Mutating an antibody against a helix-turn-helix protein

The target was a DNA-binding helix-turn-helix protein from Lentilactobacillus hilgardii, or possibly one domain of it. Its site spanned helices and adjoining loops, and the binder was an antibody Fv.

Target sequence: MIDTNYIKQLRIENHYSQIELSRILGFKTAEKYSRRENGIYNFKAQEIFLLAKFYGIPMEKFFTRKCANSEQIAAKSN

Starting antibody: VH: QVQLQQSGADLVRPGASVKLSCTASGFTLTVYYMHWVKQRPEQGLEWIGRIDSGSGSTKYAPKFQDKATLTADTSSNTAYLQLSSLTSEDTAVYYCGRLFNQPSWGQGTTLTVSS VL: DIVMTQSQKLMSTSVGDRVSITCKASQIVEKFVAWYQQKPGQSPKPLIYLASIRHTGVPDRFTGSGSGTDFTLTINNVQSDDLADYFCLQDGYSSYTFGAGTKLELK

Folding the sequences together gives this model.
């Protein structure tokens, strides 16, 4: 399970807007990012990988402990 | 401010081991990867590896797999690079660094391996 | 390993000029390229990451561009403080690798 609460907290603590992160992820609209951060749509594995690269944080930290291994395995195939 | 303070210059003999330190301030070491880089004038910059100090997970460049060991002490917010079986090829400046957002590099540690 | 080639070892320029420093990857690295500035006796200073994102505090006259294999650092309106060595880094896949550097000097 993707930890969208952690993703939101990380953005706020680092003073980024949702618009800035939408551009980082290559979204054409900020609403695509907002829907993912708010749990309406799931982040794709490639999007989590890019967030991890953007922040310099191990990818596995973006997953809840219950689902981290299965999501991490899917992300590594990317 | 994100800052990395490295240990002072060291002069060691071939065959010995050395442990270089990198203390972080302004961020918690366990959140971000810590990277290590070697610089020699004619060989340029070489990435040694990275550590996730929260899990202890490491990754090394193949050239450094049997030379370098990355560790950390989370209680002191300090990362370490241990170099073993030192030769003259290990004479270099070594940097620790946080990459990507809010990056910071330490000031560098000069290691001289001399008989 | 992915080889990062900076074909220009030395570039001469004048204050006010526009300079482009190139870096070519031996394999596709998408946009996972960073640029660093280094002056003698100093640690590398981060300029650009993810090919085009400036780090905080980097003047907007520095721009990064490229994707895939071909990358460029452009310095507009060169200042004397910009005279330094410039390195690219691929930080996406495999072990990370640096270019050999491009020295920017004043004519």
């Amino acid at each position: 399970m993707i930890d969208t609460n952690y993703i939101k907290q990380l953005r706020i603590e680092n003073h980024y807007s949702q618009i800035e992160l939408s551009r980082i992820l290559g979204f054409k609209t900020a609403e695509k990012y907002s829907r993912r951060e708010n749990g309406i749509y799931n982040f794709k594995a490639q999007e989590i990988f890019l967030l991890a690269k953007f922040y310099g944080i191990p990818m596995e930290k973006f997953f809840t402990r219950k689902c981290a291994n299965s999501e991490q395995i899917a992300a590594k195939s990317n | 401010q994100v800052q990395l303070q490295q240990s002072g210059a060291d002069l060691v003999r071939p065959g010995a081991s050395v442990k270089l330190s990198c203390t972080a301030s302004g961020f918690t070491l366990t959140v971000y990867y810590m990277h290590w880089v070697k610089q020699r004038p004619e060989q340029g910059l070489e990435w040694i590896g990275r550590i996730d100090s929260g899990s202890g997970s490491t990754k090394y460049a193949p050239k450094f797999q049997d030379k370098a060991t990355l560790t950390a002490d989370t209680s002191s917010n300090t990362a370490y690079l241990q170099l073993s079986s030192l030769t003259s090829e290990d004479t270099a400046v070594y940097y620790c660094g946080r990459l990507f957002n809010q990056p910071s590099w330490g000031q560098g540690t000069t290691l001289t391996v001399s008989s | 390993d992915i080889v990062m080639t900076q074909s220009q070892k030395l570039m001469s320029t004048s204050v006010g000029d526009r300079v482009s420093i190139t870096c070519k990857a031996s394999q596709i690295v998408e946009k996972f390229v960073a640029w660093y500035q280094q002056k003698p006796g100093q640690s590398p200073k981060p300029l650009i990451y993810l090919a085009s994102i400036r780090h905080t505090g980097v003047p907007d006259r520095f721009t990064g561009s490229g994707s895939g294999t071909d990358f460029t650092l452009t310095i507009n309106n060169v200042q004397s403080d910009d005279l330094a060595d410039y390195f690219c880094l691929q930080d996406g896949y495999s072990s990370y690798t640096f270019g050999a550097g491009t020295k920017l000097e004043l004519k």

The site offered a hydrophobic helical face (Phe49, Leu50, Phe54 and Tyr55) around Lys53, followed by a loop (Gly56 to Pro58) and the charged Glu60 and Lys61. Numbering is sequential along each chain. Antibody residues are marked VH or VL, and unmarked residues are the target's.

All structures and outcomes here were computed from models of the interface, not measured. Each mutant was compared with the parent sequence, meaning the best design so far, and only improvements were carried forward.

Consider VH Tyr33 to Phe with VL Tyr93 to Trp, which was predicted to worsen binding. VH Phe33 kept the backbone hydrogen bond to Gly56, and VL Trp93 still lay against Phe49. However, VH Val31 lost Ile57 and VH Tyr32 lost Tyr55, which may have outweighed gains elsewhere.

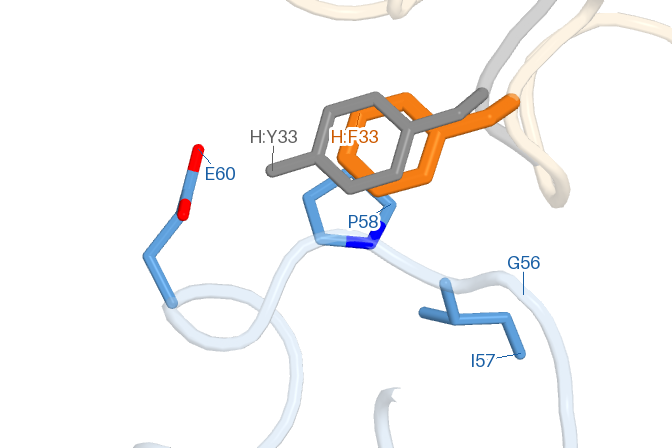
VH Tyr33 to Phe beside Gly56, Ile57 and Pro58, with the old side chain gray, the new one orange and target residues blue. The close-ups each come from a single predicted structure, whose polar contacts are dashed; the text counts only contacts that most of the models share.

VH Tyr33 to Met and VH Asp52 to Gly, applied together, yielded a much looser predicted binder. Both original residues had rested against Pro58, and the aspartate had formed a salt bridge with Lys61. The mutant could not be placed reliably, so the missing ring and charge were only plausible causes.

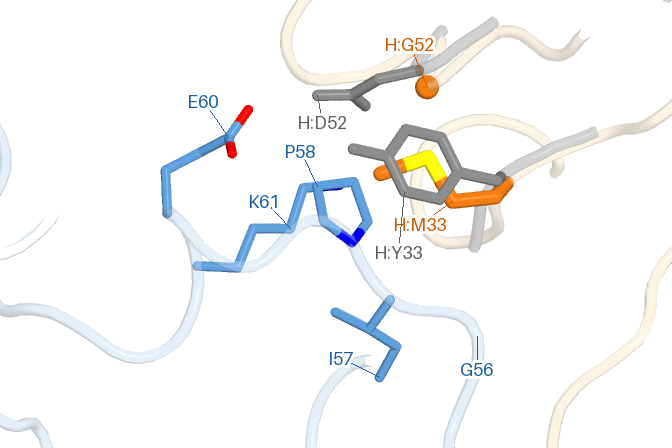
VH Tyr33 to Met and VH Asp52 to Gly, overlaid on the parent pose near Pro58 and Lys61.

What happened to predicted binding with VH Tyr32 to Asn and VH Tyr33 to His was that it fell sharply. The tyrosines had covered Tyr55, Ile57 and Pro58. No dependable arrangement emerged, perhaps because smaller polar side chains covered this hydrophobic surface poorly.

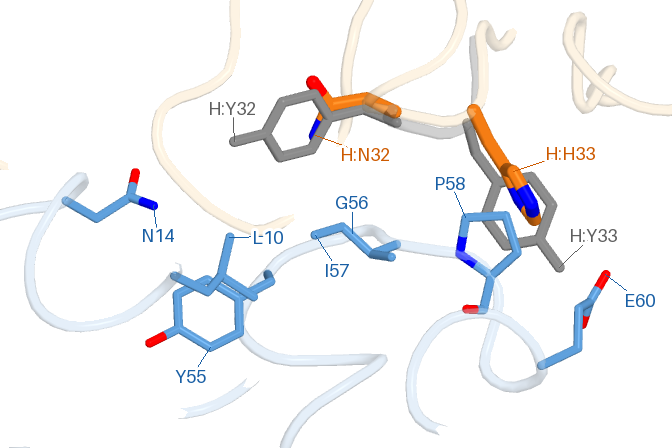
VH Tyr32 to Asn and VH Tyr33 to His, overlaid on the parent pose near Tyr55, Ile57 and Pro58.

VL Ile53 to Phe with VL Asp91 to Gln: essentially no change in predicted binding. The new ring reached Arg23 as well as Ile24, without evident benefit. VL residue 91 bonded to Lys53 through its backbone, which glutamine could supply equally well.

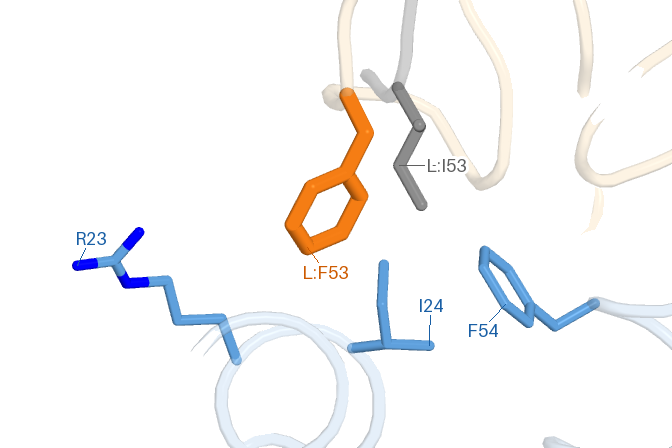
VL Ile53 to Phe beside Arg23 and Ile24.

After VH Tyr32 to His and VH Tyr33 to Thr, the antibody was predicted to hold the target far more loosely than the parent sequence did. Its position again became uncertain, reinforcing the inference that the large rings against Ile57 and its neighbors helped seat it.

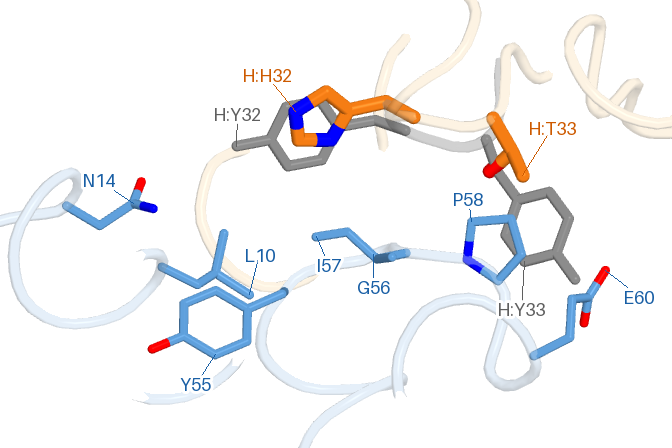
VH Tyr32 to His and VH Tyr33 to Thr, overlaid on the parent pose near Tyr55, Ile57 and Pro58.

Consider VL Tyr49 to Val with VL Leu50 to Asn, which greatly worsened modelled binding. Both original side chains had touched Phe54, and VL Leu50 had also met the target's Leu50. Shortening one and making the other polar probably uncovered this patch, although no trustworthy pose was available to show it.

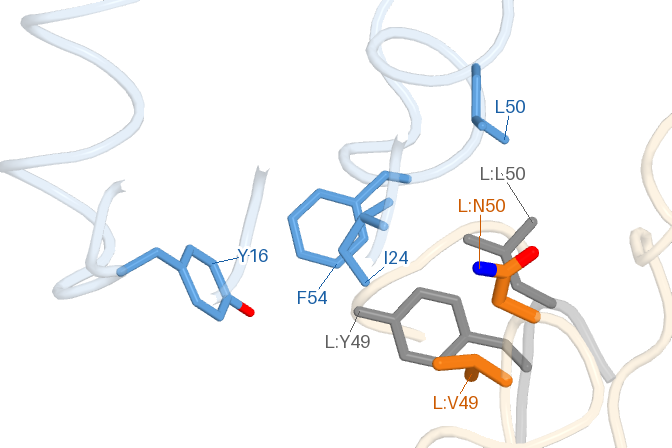
VL Tyr49 to Val and VL Leu50 to Asn, overlaid on the parent pose near the target's Leu50 and Phe54.

VH Ser57 to Lys and VH Phe100 to Ser, applied to the starting antibody, yielded a tighter predicted binder. The phenylalanine had pressed against Lys53 and Gly56, whereas serine met Tyr55, and neighboring VH Asn101 gained a hydrogen bond to Tyr16. VH Lys57 newly grazed the oppositely charged Glu60. Either mutation could have helped, and both entered the parent sequence.

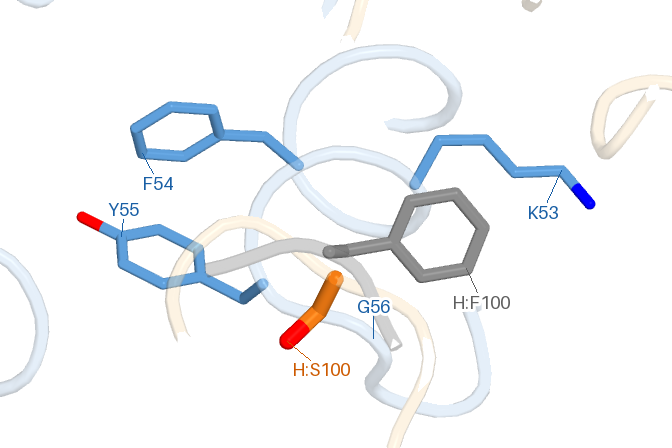
VH Phe100 to Ser beside Lys53, Tyr55 and Gly56.

With VH Tyr32 to His and VH Ser100 to Arg, predicted binding went down steeply. The histidine bonded to Glu13 where tyrosine had touched Ile57, and the arginine reached the backbone of Lys53. The antibody shifted and VH Tyr33 lost its bond to Gly56, so the new hydrogen bonds apparently came at the cost of a better fit.

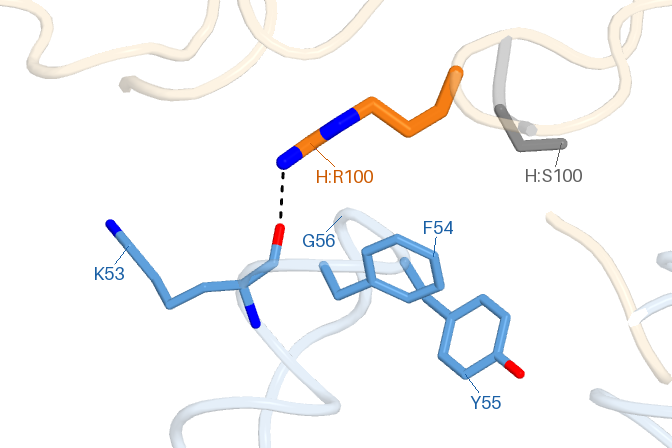
VH Ser100 to Arg near Lys53 and Tyr55, with the parent overlaid on the mutant's pose.

VH Asp52 to Glu with VH Asn101 to Ile: a far worse predicted binder. The longer acid lost the Lys61 salt bridge but stayed near the like-charged Glu60, and VH Thr30 also let go of Lys61. Isoleucine preserved the backbone bond to Phe54 but had no polar side chain to offer Tyr16.

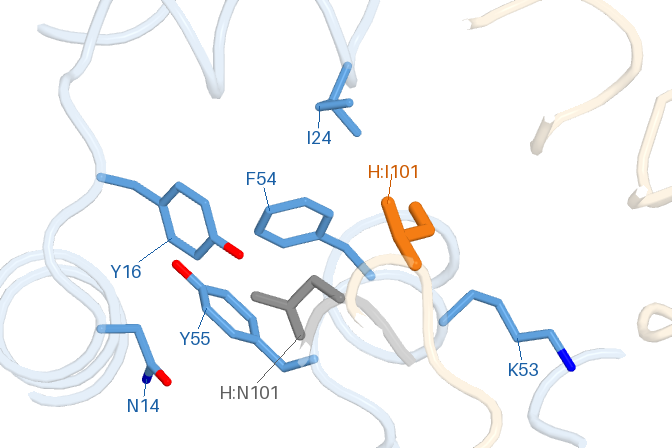
VH Asn101 to Ile beside Tyr16, Lys53 and Phe54.

After VH Ser100 to Leu and VL Tyr96 to Trp, the modelled grip was much looser than that of the parent sequence. Leucine leaned on Lys53 instead of Tyr55, while tryptophan only brushed Lys53, to which tyrosine had hydrogen-bonded. Added bulk, the lost bond or both may have been responsible.

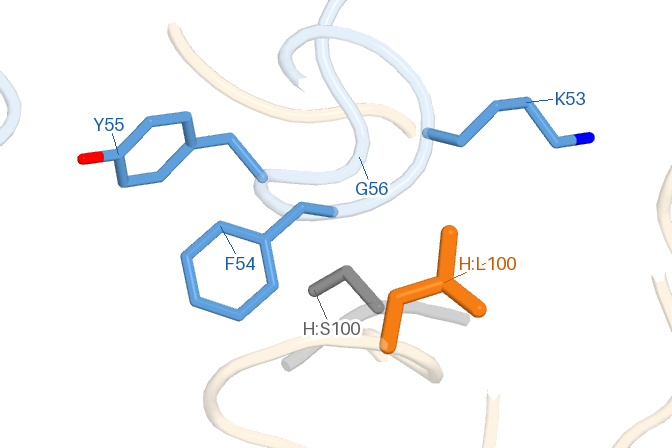
VH Ser100 to Leu beside Lys53 and Tyr55.

Consider VH Tyr32 to Thr with VH Asp52 to Asn, which was predicted to weaken binding greatly. The new residues hydrogen-bonded to the Gly56 backbone and to Glu60, respectively. Those gains seemingly could not replace the Lys61 salt bridge and the contacts that VH Val31 and VH Tyr32 had made with Ile57.

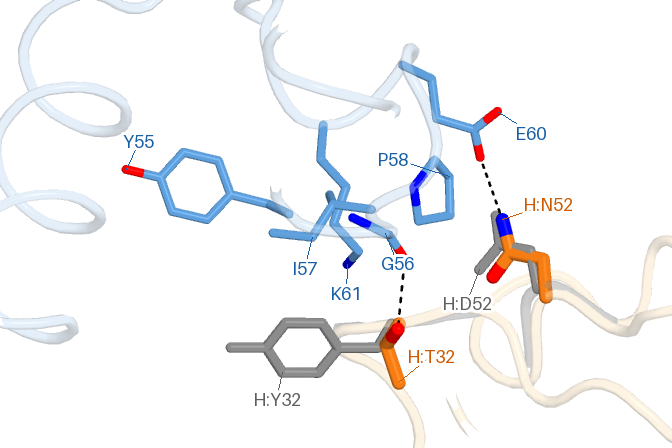
VH Tyr32 to Thr and VH Asp52 to Asn beside Gly56, Ile57, Glu60 and Lys61.

VH Gln102 to Lys and VL Gly92 to Tyr, applied to the parent sequence, yielded a tighter predicted binder. Where glutamine had bonded to Asn14, lysine bonded to that residue's backbone and also lay against Tyr16. The tyrosine covered Phe49, which glycine had scarcely reached. This extra packing may have outweighed the loss of the bond from VL Tyr96 to Lys53, and both mutations were kept.

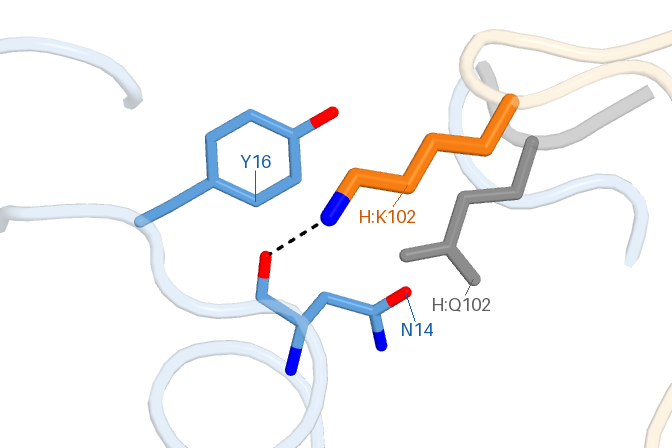
VH Gln102 to Lys beside Asn14 and Tyr16.

What happened with VL Phe32 to Val and VL Tyr93 to Asp was that computed binding went down. Valine retained Phe49 and Lys53 but fell short of the target's Leu50, which VL Leu50 also released. The aspartate made no lasting contact where tyrosine had made faint ones. Thinner hydrophobic coverage was a likely cause.

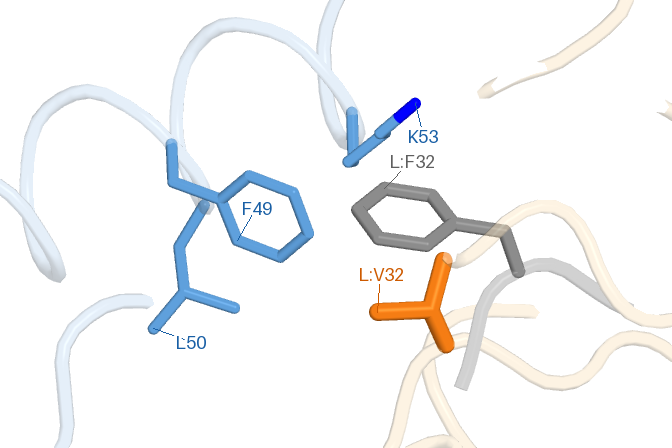
VL Phe32 to Val beside the target's Phe49, Leu50 and Lys53.

VH Ser100 to Ile with VL Asp91 to Gly: a worse predicted binder. Isoleucine gave up Tyr55 and only skimmed Lys53 and Phe54, while glycine kept the backbone bond to Lys53. The branched side chain may have fitted poorly, or glycine may have made its loop too flexible.

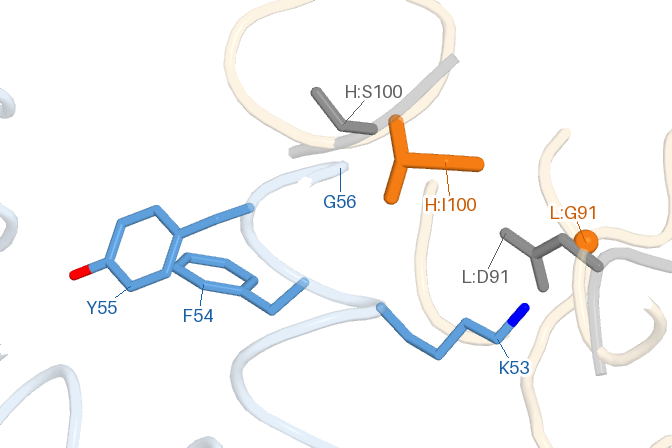
VH Ser100 to Ile and VL Asp91 to Gly beside Lys53, Phe54 and Tyr55.

After VH Ser100 to Gly and VH Asn101 to Ser, the antibody was predicted to hold on more tightly than the parent sequence did. Glycine left Tyr55 and made only light contacts, but VH Ser101 kept the bonds to Tyr16 and Phe54 and added another to the Phe54 backbone. VL Tyr96 regained its bond to Lys53 as VL Tyr92 lost its own. Smaller residues perhaps let the loop settle better, and both were carried forward.

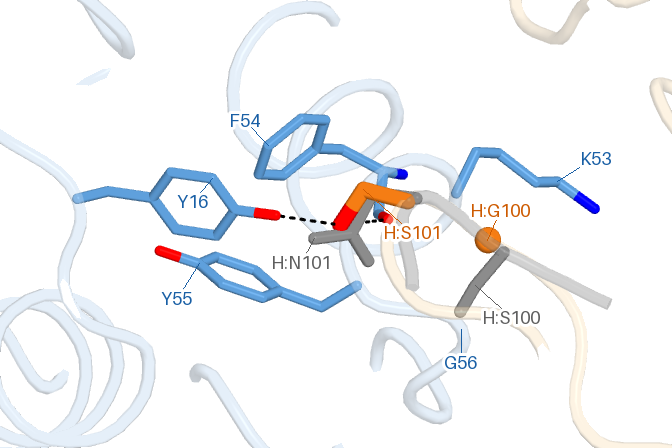
VH Ser100 to Gly and VH Asn101 to Ser beside Tyr16 and Phe54.

Consider VL Lys31 to Ile with VL Ile53 to Phe, which left predicted binding about the same. Isoleucine made less contact with the target's Leu50 than lysine had, while phenylalanine again reached Arg23 and Ile24. The effects may have been small or may have cancelled.

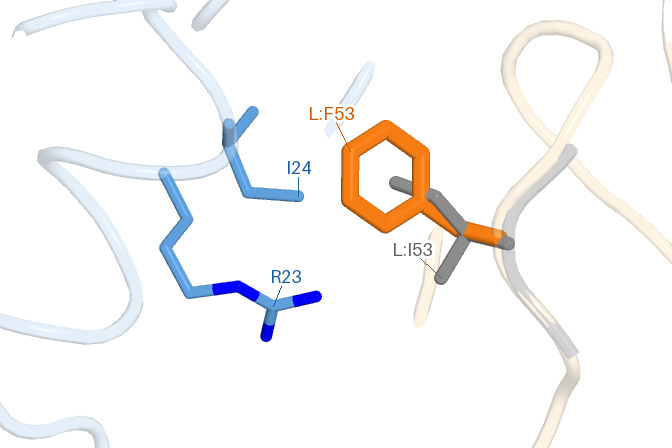
VL Ile53 to Phe beside Arg23 and Ile24.

VH Ser55 to Asn and VL Phe32 to Tyr, applied together, yielded a looser predicted binder. Asparagine just reached Glu60, and tyrosine kept the ring's contacts with the target's Phe49, Leu50 and Lys53. The contacts did not explain the decline.

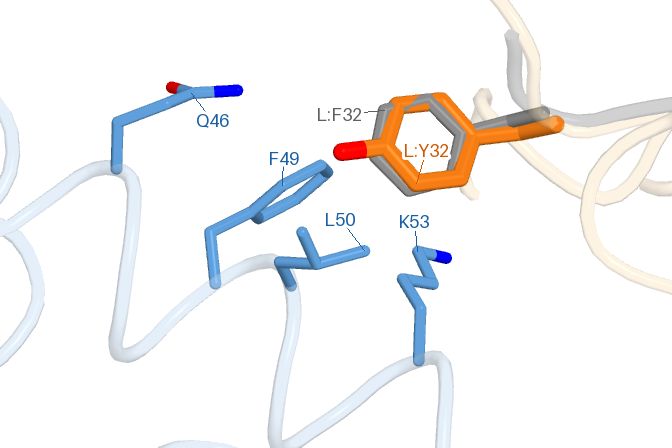
VL Phe32 to Tyr beside the target's Gln46, Phe49, Leu50 and Lys53.

The best design therefore carried VH Ser57 to Lys, VH Phe100 to Gly, VH Asn101 to Ser, VH Gln102 to Lys and VL Gly92 to Tyr. It was predicted to bind far better than the starting antibody, with a confidently modelled interface.

Final antibody: VH: QVQLQQSGADLVRPGASVKLSCTASGFTLTVYYMHWVKQRPEQGLEWIGRIDSGSGKTKYAPKFQDKATLTADTSSNTAYLQLSSLTSEDTAVYYCGRLGSKPSWGQGTTLTVSS VL: DIVMTQSQKLMSTSVGDRVSITCKASQIVEKFVAWYQQKPGQSPKPLIYLASIRHTGVPDRFTGSGSGTDFTLTINNVQSDDLADYFCLQDYYSSYTFGAGTKLELK

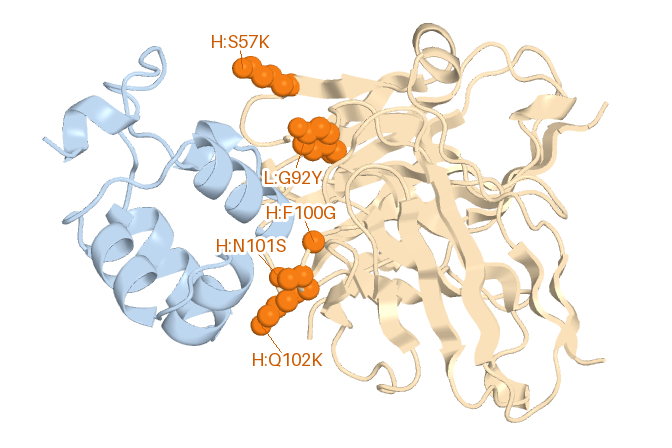
The final complex, with the target pale blue, the antibody pale orange and side chains that differ from the start as orange spheres.

Against this target, the predictions favored tyrosines at VH 32 and 33 over Tyr55, Ile57 and Pro58, and aspartate at VH 52 to pair with Lys61. They preferred glycine or serine at VH 100, a small polar residue at VH 101 to bond with Tyr16 and Phe54, and lysine at VH 102 beside Asn14 and Tyr16. On the helical face, they favored hydrophobic coverage from VL Phe32, VL Tyr49, VL Leu50 and VL Tyr92, with VL Tyr96 available to Lys53. They disfavored bulk at VH 100, loss of the salt bridge, and trading the interface rings for smaller side chains, even when new hydrogen bonds appeared. Because every mutant carried paired mutations, each preference for a single position remained an inference.